Q: The target is a C-type lectin from the nematode Pristionchus, possibly one domain of a longer protein. What are the two starting sequences?

A: The target chain is: MRFFIVTSILVGLCGTAPAQPASTCGDFSTYTNPQSGKSTCYLIETSWASWNEAEADCVQRGGHLASIHDDNLNSFLRNAARDAGIYDSFHIGLTDARFGSGFAWSDDSVLNYSNFGPGIPNINYGHCMYLQIQNLPGLSSGLWFNEQCDDYNLPYVCTKN
The starting binder, a nanobody, is: QVQLVESGGGSVQPGGSLRLSCVVSGYIDFFPVRGWFRQVPGKGLEWVSGILRLTQYAYYADSVKGRFTISQDNAKNTVYLQMNSLKPEDTAMYYCAARAMMRDEGGEKDYWGKGTQVTVSS

Structure prediction before any mutation:
């Protein structure tokens, strides 16, 4: 049974300046990495779903569960989700349930950055990743942990190109 | 009102074991992180171990890795710390802590027990 709470937060404030007037991201909000200038389209969904349900919803919206490729994006999504009222964790697009040879992003982008918690990934916890928003005593922030793909319901973040 | 009550402290010889328990009452849905801290006399508070409520992921300070095991029983709102191979330097007041997220303030808040004394002496 699918429940939508329509609390997708679109940061679509048209500024008074016309330089980047509309998001090139359509319905998604835009983040621009201040170092690389690369833009990422993102959507924060505060409704709870399993990893598999969340990925399917992101695909329906033209994206995937978020792929994360540097510290700046990791920190931005953590903070944006927290500002949207997500206080614990959210699904991200890293999984090994679909490929059989290790963890990979569901959007097929290259796995060239990671922020795993110590000893993660650990397949005894599950095959799907989430980002922990809370600061963990003794650890850095924005760490990734894995859990069951179908048994854990969380909010989620979609990204698209 | 959130309350944390530790038990299981006591005196043991080096190499001995103790199991601490922490019962959390007044539970709210936003306790994503629970853990143990300790205070050695004359020193600051030291983090010992933490556990994520949802996933049972456990992590430890280097000084206790391999000797201590944190666990939880969420049905009983209880966090445990199994302490094995105890050393005199483990002597401390041990505090249970829970980190909650306060919806109205948008911030983290830590709740603390009163502590339970662990003494390891030959």
């Amino acid at each position: 049974m699918r429940f939508f709470i329509v609390t997708s937060i679109l940061v679509g404030l048209c500024g008074t300046a016309p330089a980047q007037p509309a998001s090139t991201c359509g319905d998604f909000s835009t983040y621009t990495n201040p170092q690389s200038g690369k833009s990422t389209c993102y959507l924060i969904e505060t409704s709870w779903a399993s990893w598999n349900e969340a990925e399917a919803d992101c695909v329906q919206r033209g994206g995937h569960l978020a792929s994360i490729h540097d510290d700046n994006l990791n920190s931005f999504l953590r903070n944006a989700a927290r500002d949207a009222g997500i206080y614990d964790s959210f699904h991200i697009g890293l999984t090994d349930a679909r490929f059989g040879s290790g963890f990979a992003w569901s959007d097929d982008s290259v796995l060239n950055y990671s922020n795993f918690g110590p000893g993660i990934p650990n397949i005894n916890y599950g095959h799907c990743m989430y980002l922990q928003i809370q600061n963990l005593p003794g650890l850095s922030s924005g760490l990734w942990f894995n859990e069951q793909c179908d048994d854990y319901n969380l909010p989620y973040v979609c990204t698209k190109n | 009102q959130v309350q944390l009550v530790e038990s299981g402290g006591g005196s043991v010889q080096p190499g001995g074991s103790l199991r601490l328990s922490c019962v959390v009452s007044g539970y709210i849905d936003f306790f994503p992180v629970r853990g143990w801290f300790r205070q050695v006399p004359g020193k600051g508070l030291e983090w010992v171990s933490g556990i994520l409520r949802l996933t049972q992921y456990a992590y430890y300070a280097d000084s206790v890795k391999g000797r201590f095991t944190i666990s939880q029983d969420n049905a009983k709102n209880t966090v445990y710390l199994q302490m094995n191979s105890l050393k005199p330097e483990d002597t401390a007041m041990y505090y249970c802590a829970a980190r909650a997220m306060m919806r109205d303030e948008g911030g983290e808040k830590d709740y603390w027990g009163k502590g339970t004394q662990v003494t390891v002496s030959s």

Q: Where does the binder sit, and how far can the account be trusted?

A: Residues are numbered sequentially along each chain, not by an antibody scheme. The binder's three loops cover a patch of the target that includes D88, P118, Y125, Y130, Q134 to L139, F145 and Y152. Much of it is greasy or aromatic, with polar groups around it. Structures and binding effects here are all computed; none has been measured.

Q: Take binder residue Y57, in the second loop. What about Y57->F?

A: Y57 packs on the target's P118, I120, Y125 and F145, and its side chain hydrogen-bonds to the backbone of P118. The swap is predicted to diminish binding greatly, and the model finds no dependable pose for F57. Phenylalanine keeps the ring but lacks the hydroxyl, so the lost hydrogen bond is the likely reason.

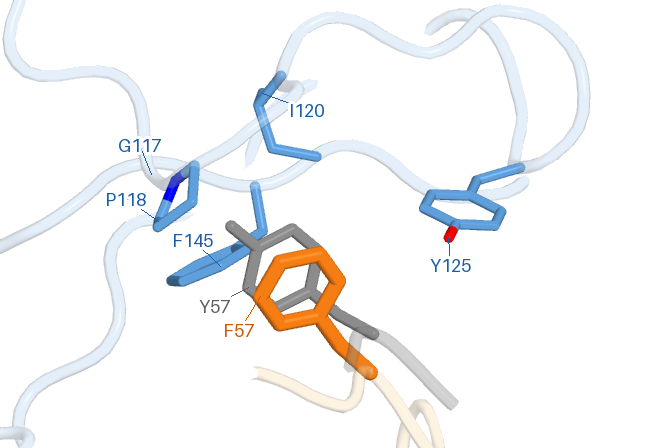
Close-up of Y57->F near the target's G117, P118, I120, Y125 and F145, with the old side chain gray, the new one orange and target residues blue. Here and below, any dashes link polar atoms that lie close in one sampled model; a bond that most other predictions lack is treated as absent in the text.

Q: And E108->R, in the third loop?

A: E108 hydrogen-bonds to the target's N135. With arginine there, the variant is a far poorer predicted binder, with no trustworthy placement. The target's own arginine, R82, is nearby, so swapping a negative charge for a positive one probably creates repulsion as well as losing the hydrogen bond.

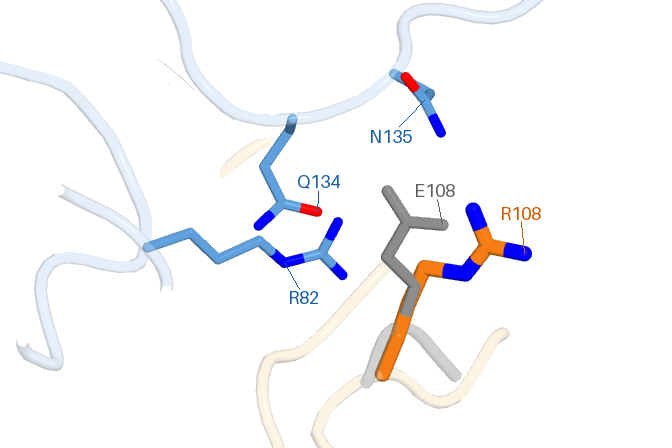
Close-up of E108->R, laid onto the earlier design's pose, with the target's R82, Q134 and N135.

Q: What about three swaps together, P32->K + Q56->E + Y59->F?

A: P32, in the first loop, packs on the target's D88 and Q134. In the second loop, Q56 only grazes Y125, while Y59 packs on L136 and L139. The trio is much less likely to bind, by the model, and its pose is unreliable. Nothing here separates the three swaps, so none can be singled out.

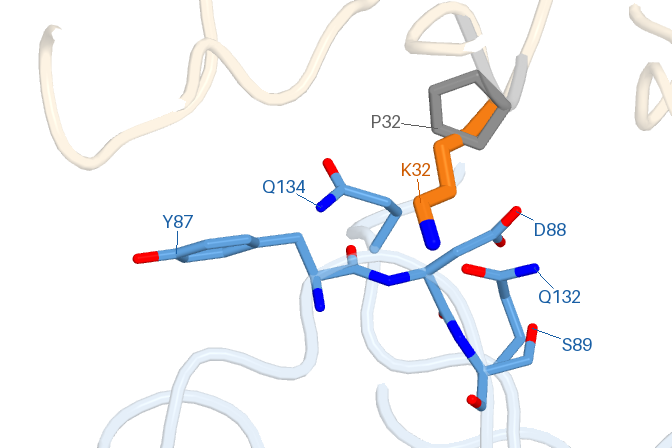
Close-up of P32->K, laid onto the earlier design's pose, with the target's Y87, D88, S89, Q132 and Q134.

Q: Next, L54->N in the second loop?

A: L54 packs on the target's D88, and its backbone hydrogen-bonds to Y152. The swap is predicted to impair binding, a clear loss though not among the largest, and the pose becomes uncertain. Asparagine is polar where leucine is greasy, so weaker packing is a reasonable inference.

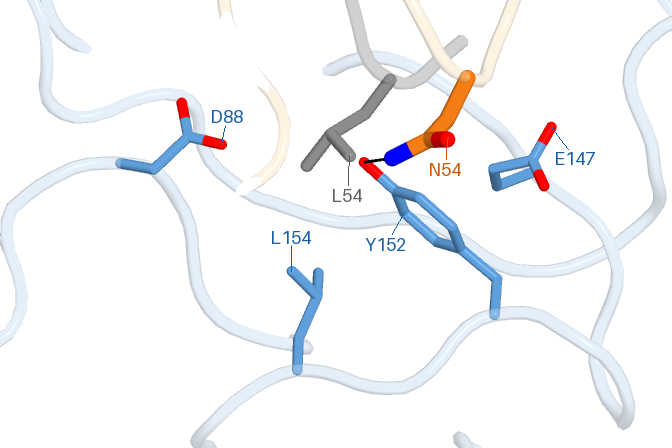
Close-up of L54->N with the target's D88, E147, Y152 and L154.

Q: Another trio: P32->G + Y59->D + E108->P?

A: The old residues are P32 on the target's D88 and Q134, Y59 on L136 and L139, and E108 hydrogen-bonded to N135. Together the swaps are predicted to be very harmful, leaving no pose worth reading. Three contacting side chains change at once, so the blame can't be divided.

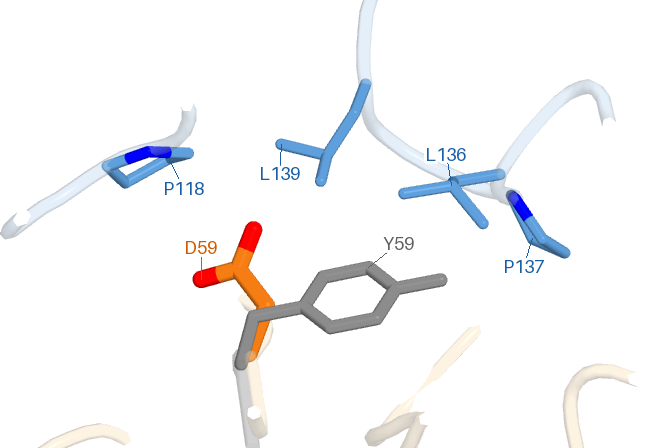
Close-up of Y59->D, laid onto the earlier design's pose, with the target's P118, L136, P137 and L139.

Q: Now V33->Y, in the first loop?

A: V33 packs on the target's L136. The swap is predicted to improve binding, so Y33 joins the running best. Y33 touches both L136 and P137, probably because its larger aromatic side chain covers more of this greasy patch. Nearby, Y59 gains P137 and G138 and F30 gains D88, while P32 loses its packing and L54 its backbone hydrogen bond.

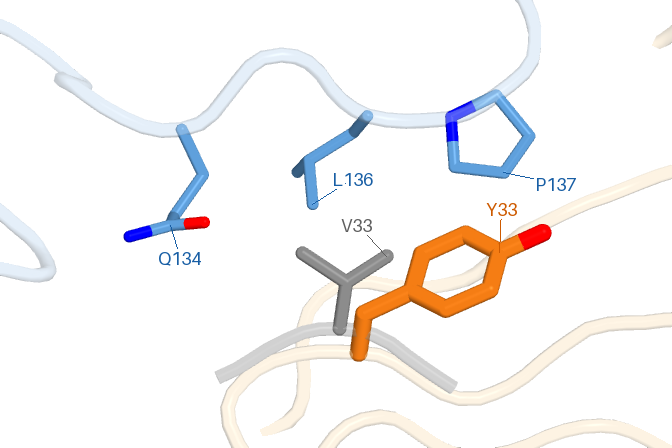
Close-up of V33->Y with the target's Q134, L136 and P137.

Q: On that new background, what does A58->T do?

A: A58, in the second loop, has no steady contact with the target. The swap is predicted to be harmless, with binding about level, and the running best stays as it is. T58 merely grazes Y125, which fits the small effect.

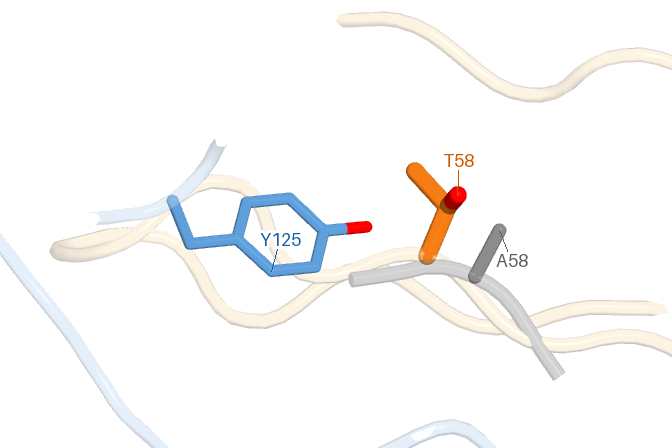
Close-up of A58->T with the target's Y125.

Q: Back to Y57, this time Y57->W?

A: Y57 still matters through the same packing and its side-chain hydrogen bond to the backbone of P118. Tryptophan makes a far poorer predicted binder, again without a settled pose. It is aromatic but bulkier and has no hydroxyl. With phenylalanine failing too in the predictions, an aromatic ring alone seems not to be enough here.

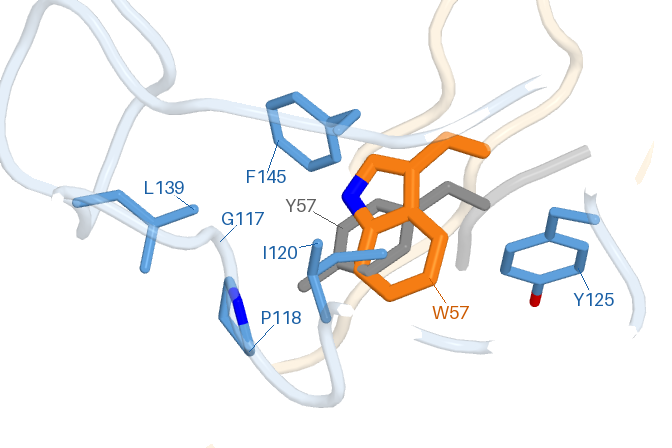
Close-up of Y57->W with the target's G117, P118, I120, Y125, L139 and F145.

Q: What of Y33->D + L52->I + E105->R?

A: Y33 packs on the target's L136 and P137; L52, in the second loop, lightly touches Y130, Q132 and L136; E105, in the third, has no steady contact. The combination is predicted to diminish binding severely, and no clear pose remains. A charged aspartate suits a greasy patch poorly, but the bundle doesn't prove that Y33->D is the cause.

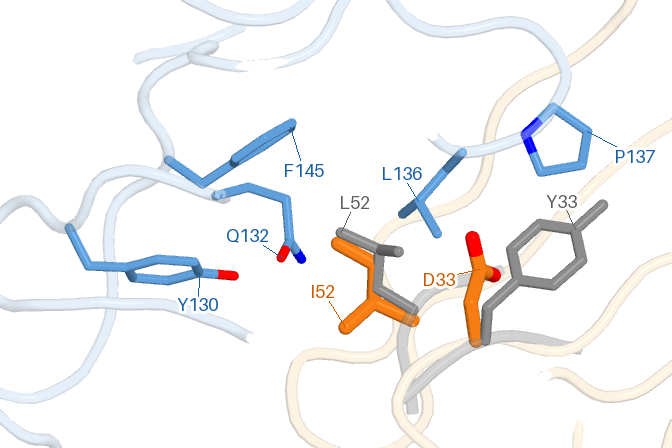
Close-up of Y33->D and L52->I, laid onto the earlier design's pose, with the target's Y130, Q132, L136, P137 and F145.

Q: Then Y59->T alone?

A: In the running best, Y59 packs on the target's P137, G138 and L139, and its side chain hydrogen-bonds to the backbone of P137. The swap makes binding much less likely, by the model, and the pose is lost. Threonine keeps a hydroxyl but is small and has no ring, so lost packing is the probable reason.

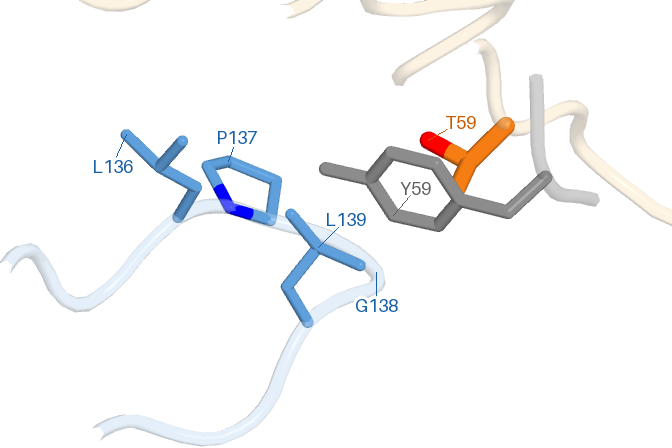
Close-up of Y59->T with the target's L136, P137, G138 and L139.

Q: And Y59->F, which keeps the ring but drops the hydroxyl?

A: The same contacts are at stake. Here predicted binding hardly moves, and the running best is kept. F59 still packs on G138 and L139 but gives up P137, while P32 regains D88 and L52 gains L139. The ring therefore appears to matter more than the hydroxyl, the reverse of the emphasis at Y57.

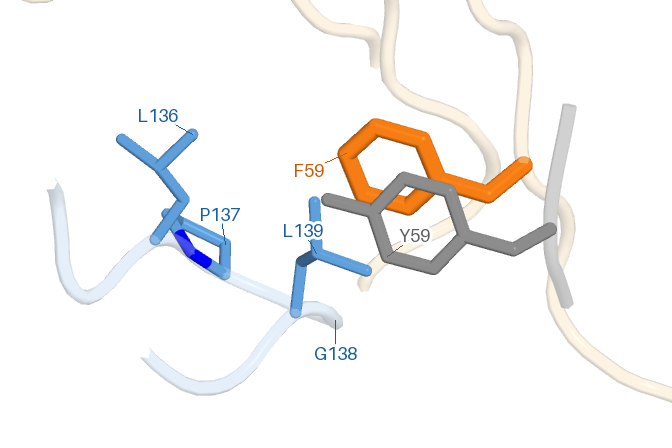
Close-up of Y59->F with the target's L136, P137, G138 and L139.

Q: What about P32->V by itself?

A: In the running best, P32 only skims the target's D88. Valine is predicted to boost binding, and V32 is carried forward. It packs on D88 and Q134; the likeliest explanation is simply that its side chain fills this spot better than proline's.

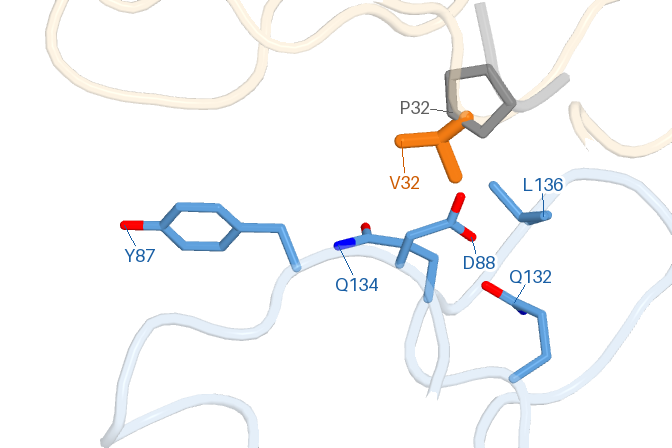
Close-up of P32->V with the target's Y87, D88, Q132, Q134 and L136.

Q: R103->P, in the third loop?

A: R103 has no steady contact with the target. The variant comes out about equal to the running best, which stands. P103 touches nothing steadily either. Elsewhere L54 gains D88, while V32 loses its packing on Q134 and R99 its hydrogen bond to Q134; the contacts don't show why these shifts leave the prediction level.

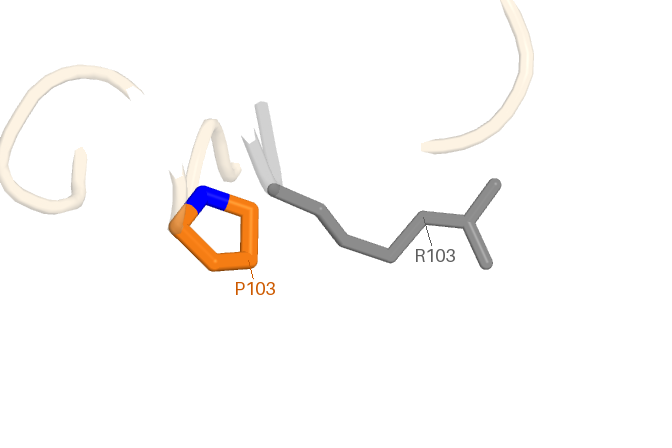
Close-up of R103->P, where no target residue is close enough to be drawn.

Q: Now F30->Y + L54->I + G106->V, one swap in each loop?

A: F30 and G106 have no steady contacts, while L54 packs on the target's Y130 and Y152. The trio is a better predicted binder and becomes the running best. Y30 packs on W48 and D88, I54 adds L154, and V106 brushes Y87. T55 also gains a backbone hydrogen bond to Y152 and E108 packs on Q134, though Y57 loses L139. Added packing may explain the gain, but the three shares can't be separated.

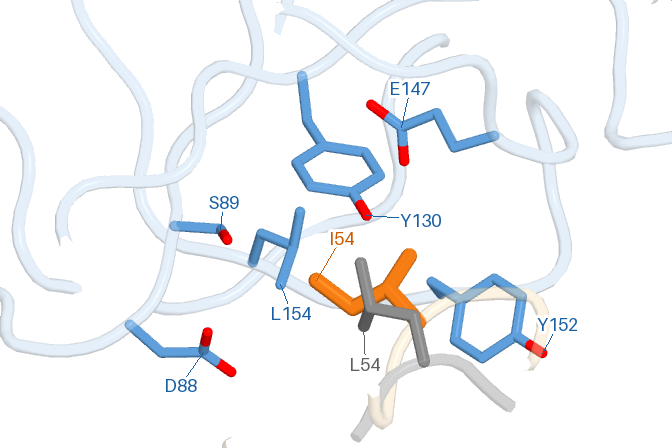
Close-up of L54->I with the target's D88, S89, Y130, E147, Y152 and L154.

Q: Does I54->V change anything?

A: I54 packs on the target's Y130, Y152 and L154. The swap is predicted to be neutral, so isoleucine stays. V54 keeps all three contacts and adds a backbone hydrogen bond to Y130; R53 gains W48, but Y30 loses D88. Both side chains are branched and greasy, which likely explains the tie.

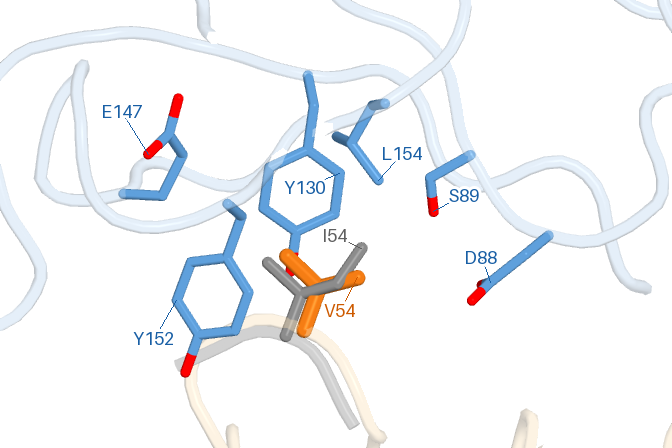
Close-up of I54->V with the target's D88, S89, Y130, E147, Y152 and L154.

Q: And Q56->G + M101->V + R103->P?

A: Q56 grazes the target's Y125, M101 in the third loop packs on Y87, and R103 has no steady contact. Together they leave predicted binding roughly where it was, and none is adopted. G56 still grazes Y125 and V101 still packs on Y87, in keeping with a small effect. Y30 loses D88, V32 loses Q134, and R53 loses a salt bridge with D88.

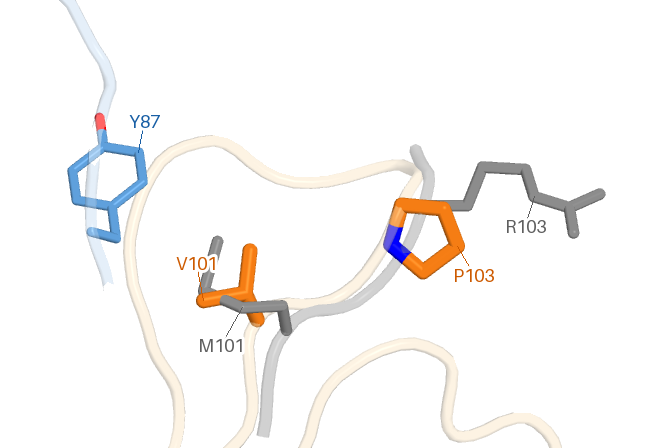
Close-up of M101->V and R103->P with the target's Y87.

Q: Last, Q56->G alone?

A: Q56 makes only that light touch on Y125. The variant is about as likely to bind as the running best, by the model, and is not carried forward. G56 keeps the light touch. Y30 gains a hydrogen bond to D88, while V32 loses Q134 and R53 its salt bridge with D88. A side chain with so little contact has little to lose.

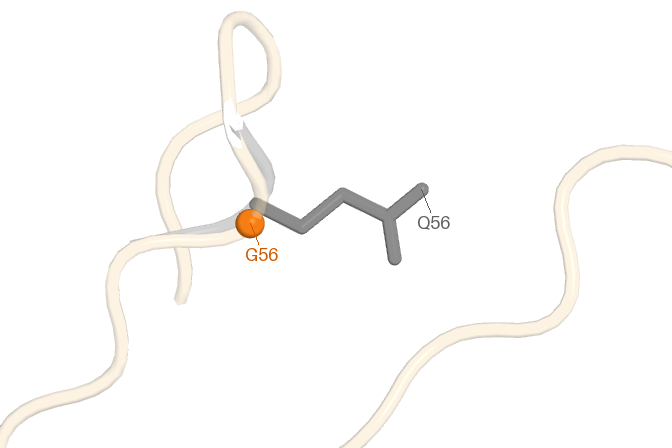
Close-up of Q56->G, where no target residue is close enough to be drawn.

Q: Which design is best overall?

A: The one carrying F30->Y, P32->V, V33->Y, L54->I and G106->V, predicted to bind far better than the start: QVQLVESGGGSVQPGGSLRLSCVVSGYIDYFVYRGWFRQVPGKGLEWVSGILRITQYAYYADSVKGRFTISQDNAKNTVYLQMNSLKPEDTAMYYCAARAMMRDEVGEKDYWGKGTQVTVSS

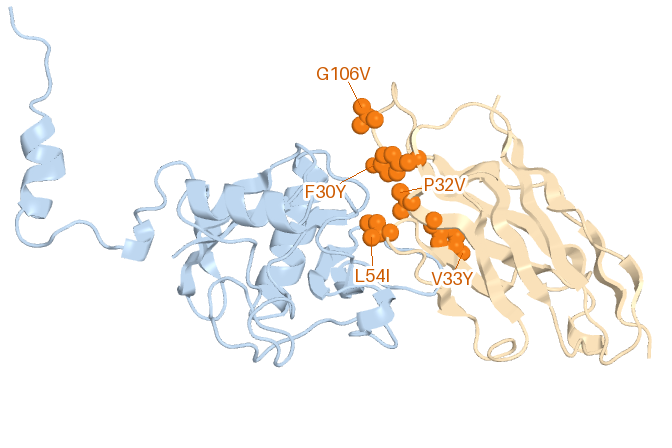
The whole final complex, with the target pale blue, the binder pale orange and the side chains that differ from the start as orange spheres.

Q: So what does this target want from a binder?

A: The predictions favor tyrosine at 57, where both phenylalanine and tryptophan fail: its ring packs on I120, Y125 and F145 while its hydroxyl reaches the backbone of P118. Position 59 needs an aromatic ring against G138 and L139; tyrosine and phenylalanine score alike, and threonine does badly. At 33, tyrosine beats valine by covering L136 and P137.

Position 32 favors valine over proline, beside D88 and Q134. Position 54 suits a greasy side chain near Y130, Y152 and L154: isoleucine and valine tie, while asparagine loses. Tyrosine at 30 and valine at 106 came in together with isoleucine at 54, so their separate worth is unknown.

Keep glutamate at 108, which in the final model forms a salt bridge with R82 and a hydrogen bond to Q134; arginine there is strongly disfavored. Aspartate at 33 or 59 looks risky against the greasy patch, though each was modelled only within a losing bundle. Positions 56, 58, 101 and 103 tolerate the mild swaps described, so they offer freedom more than predicted gains.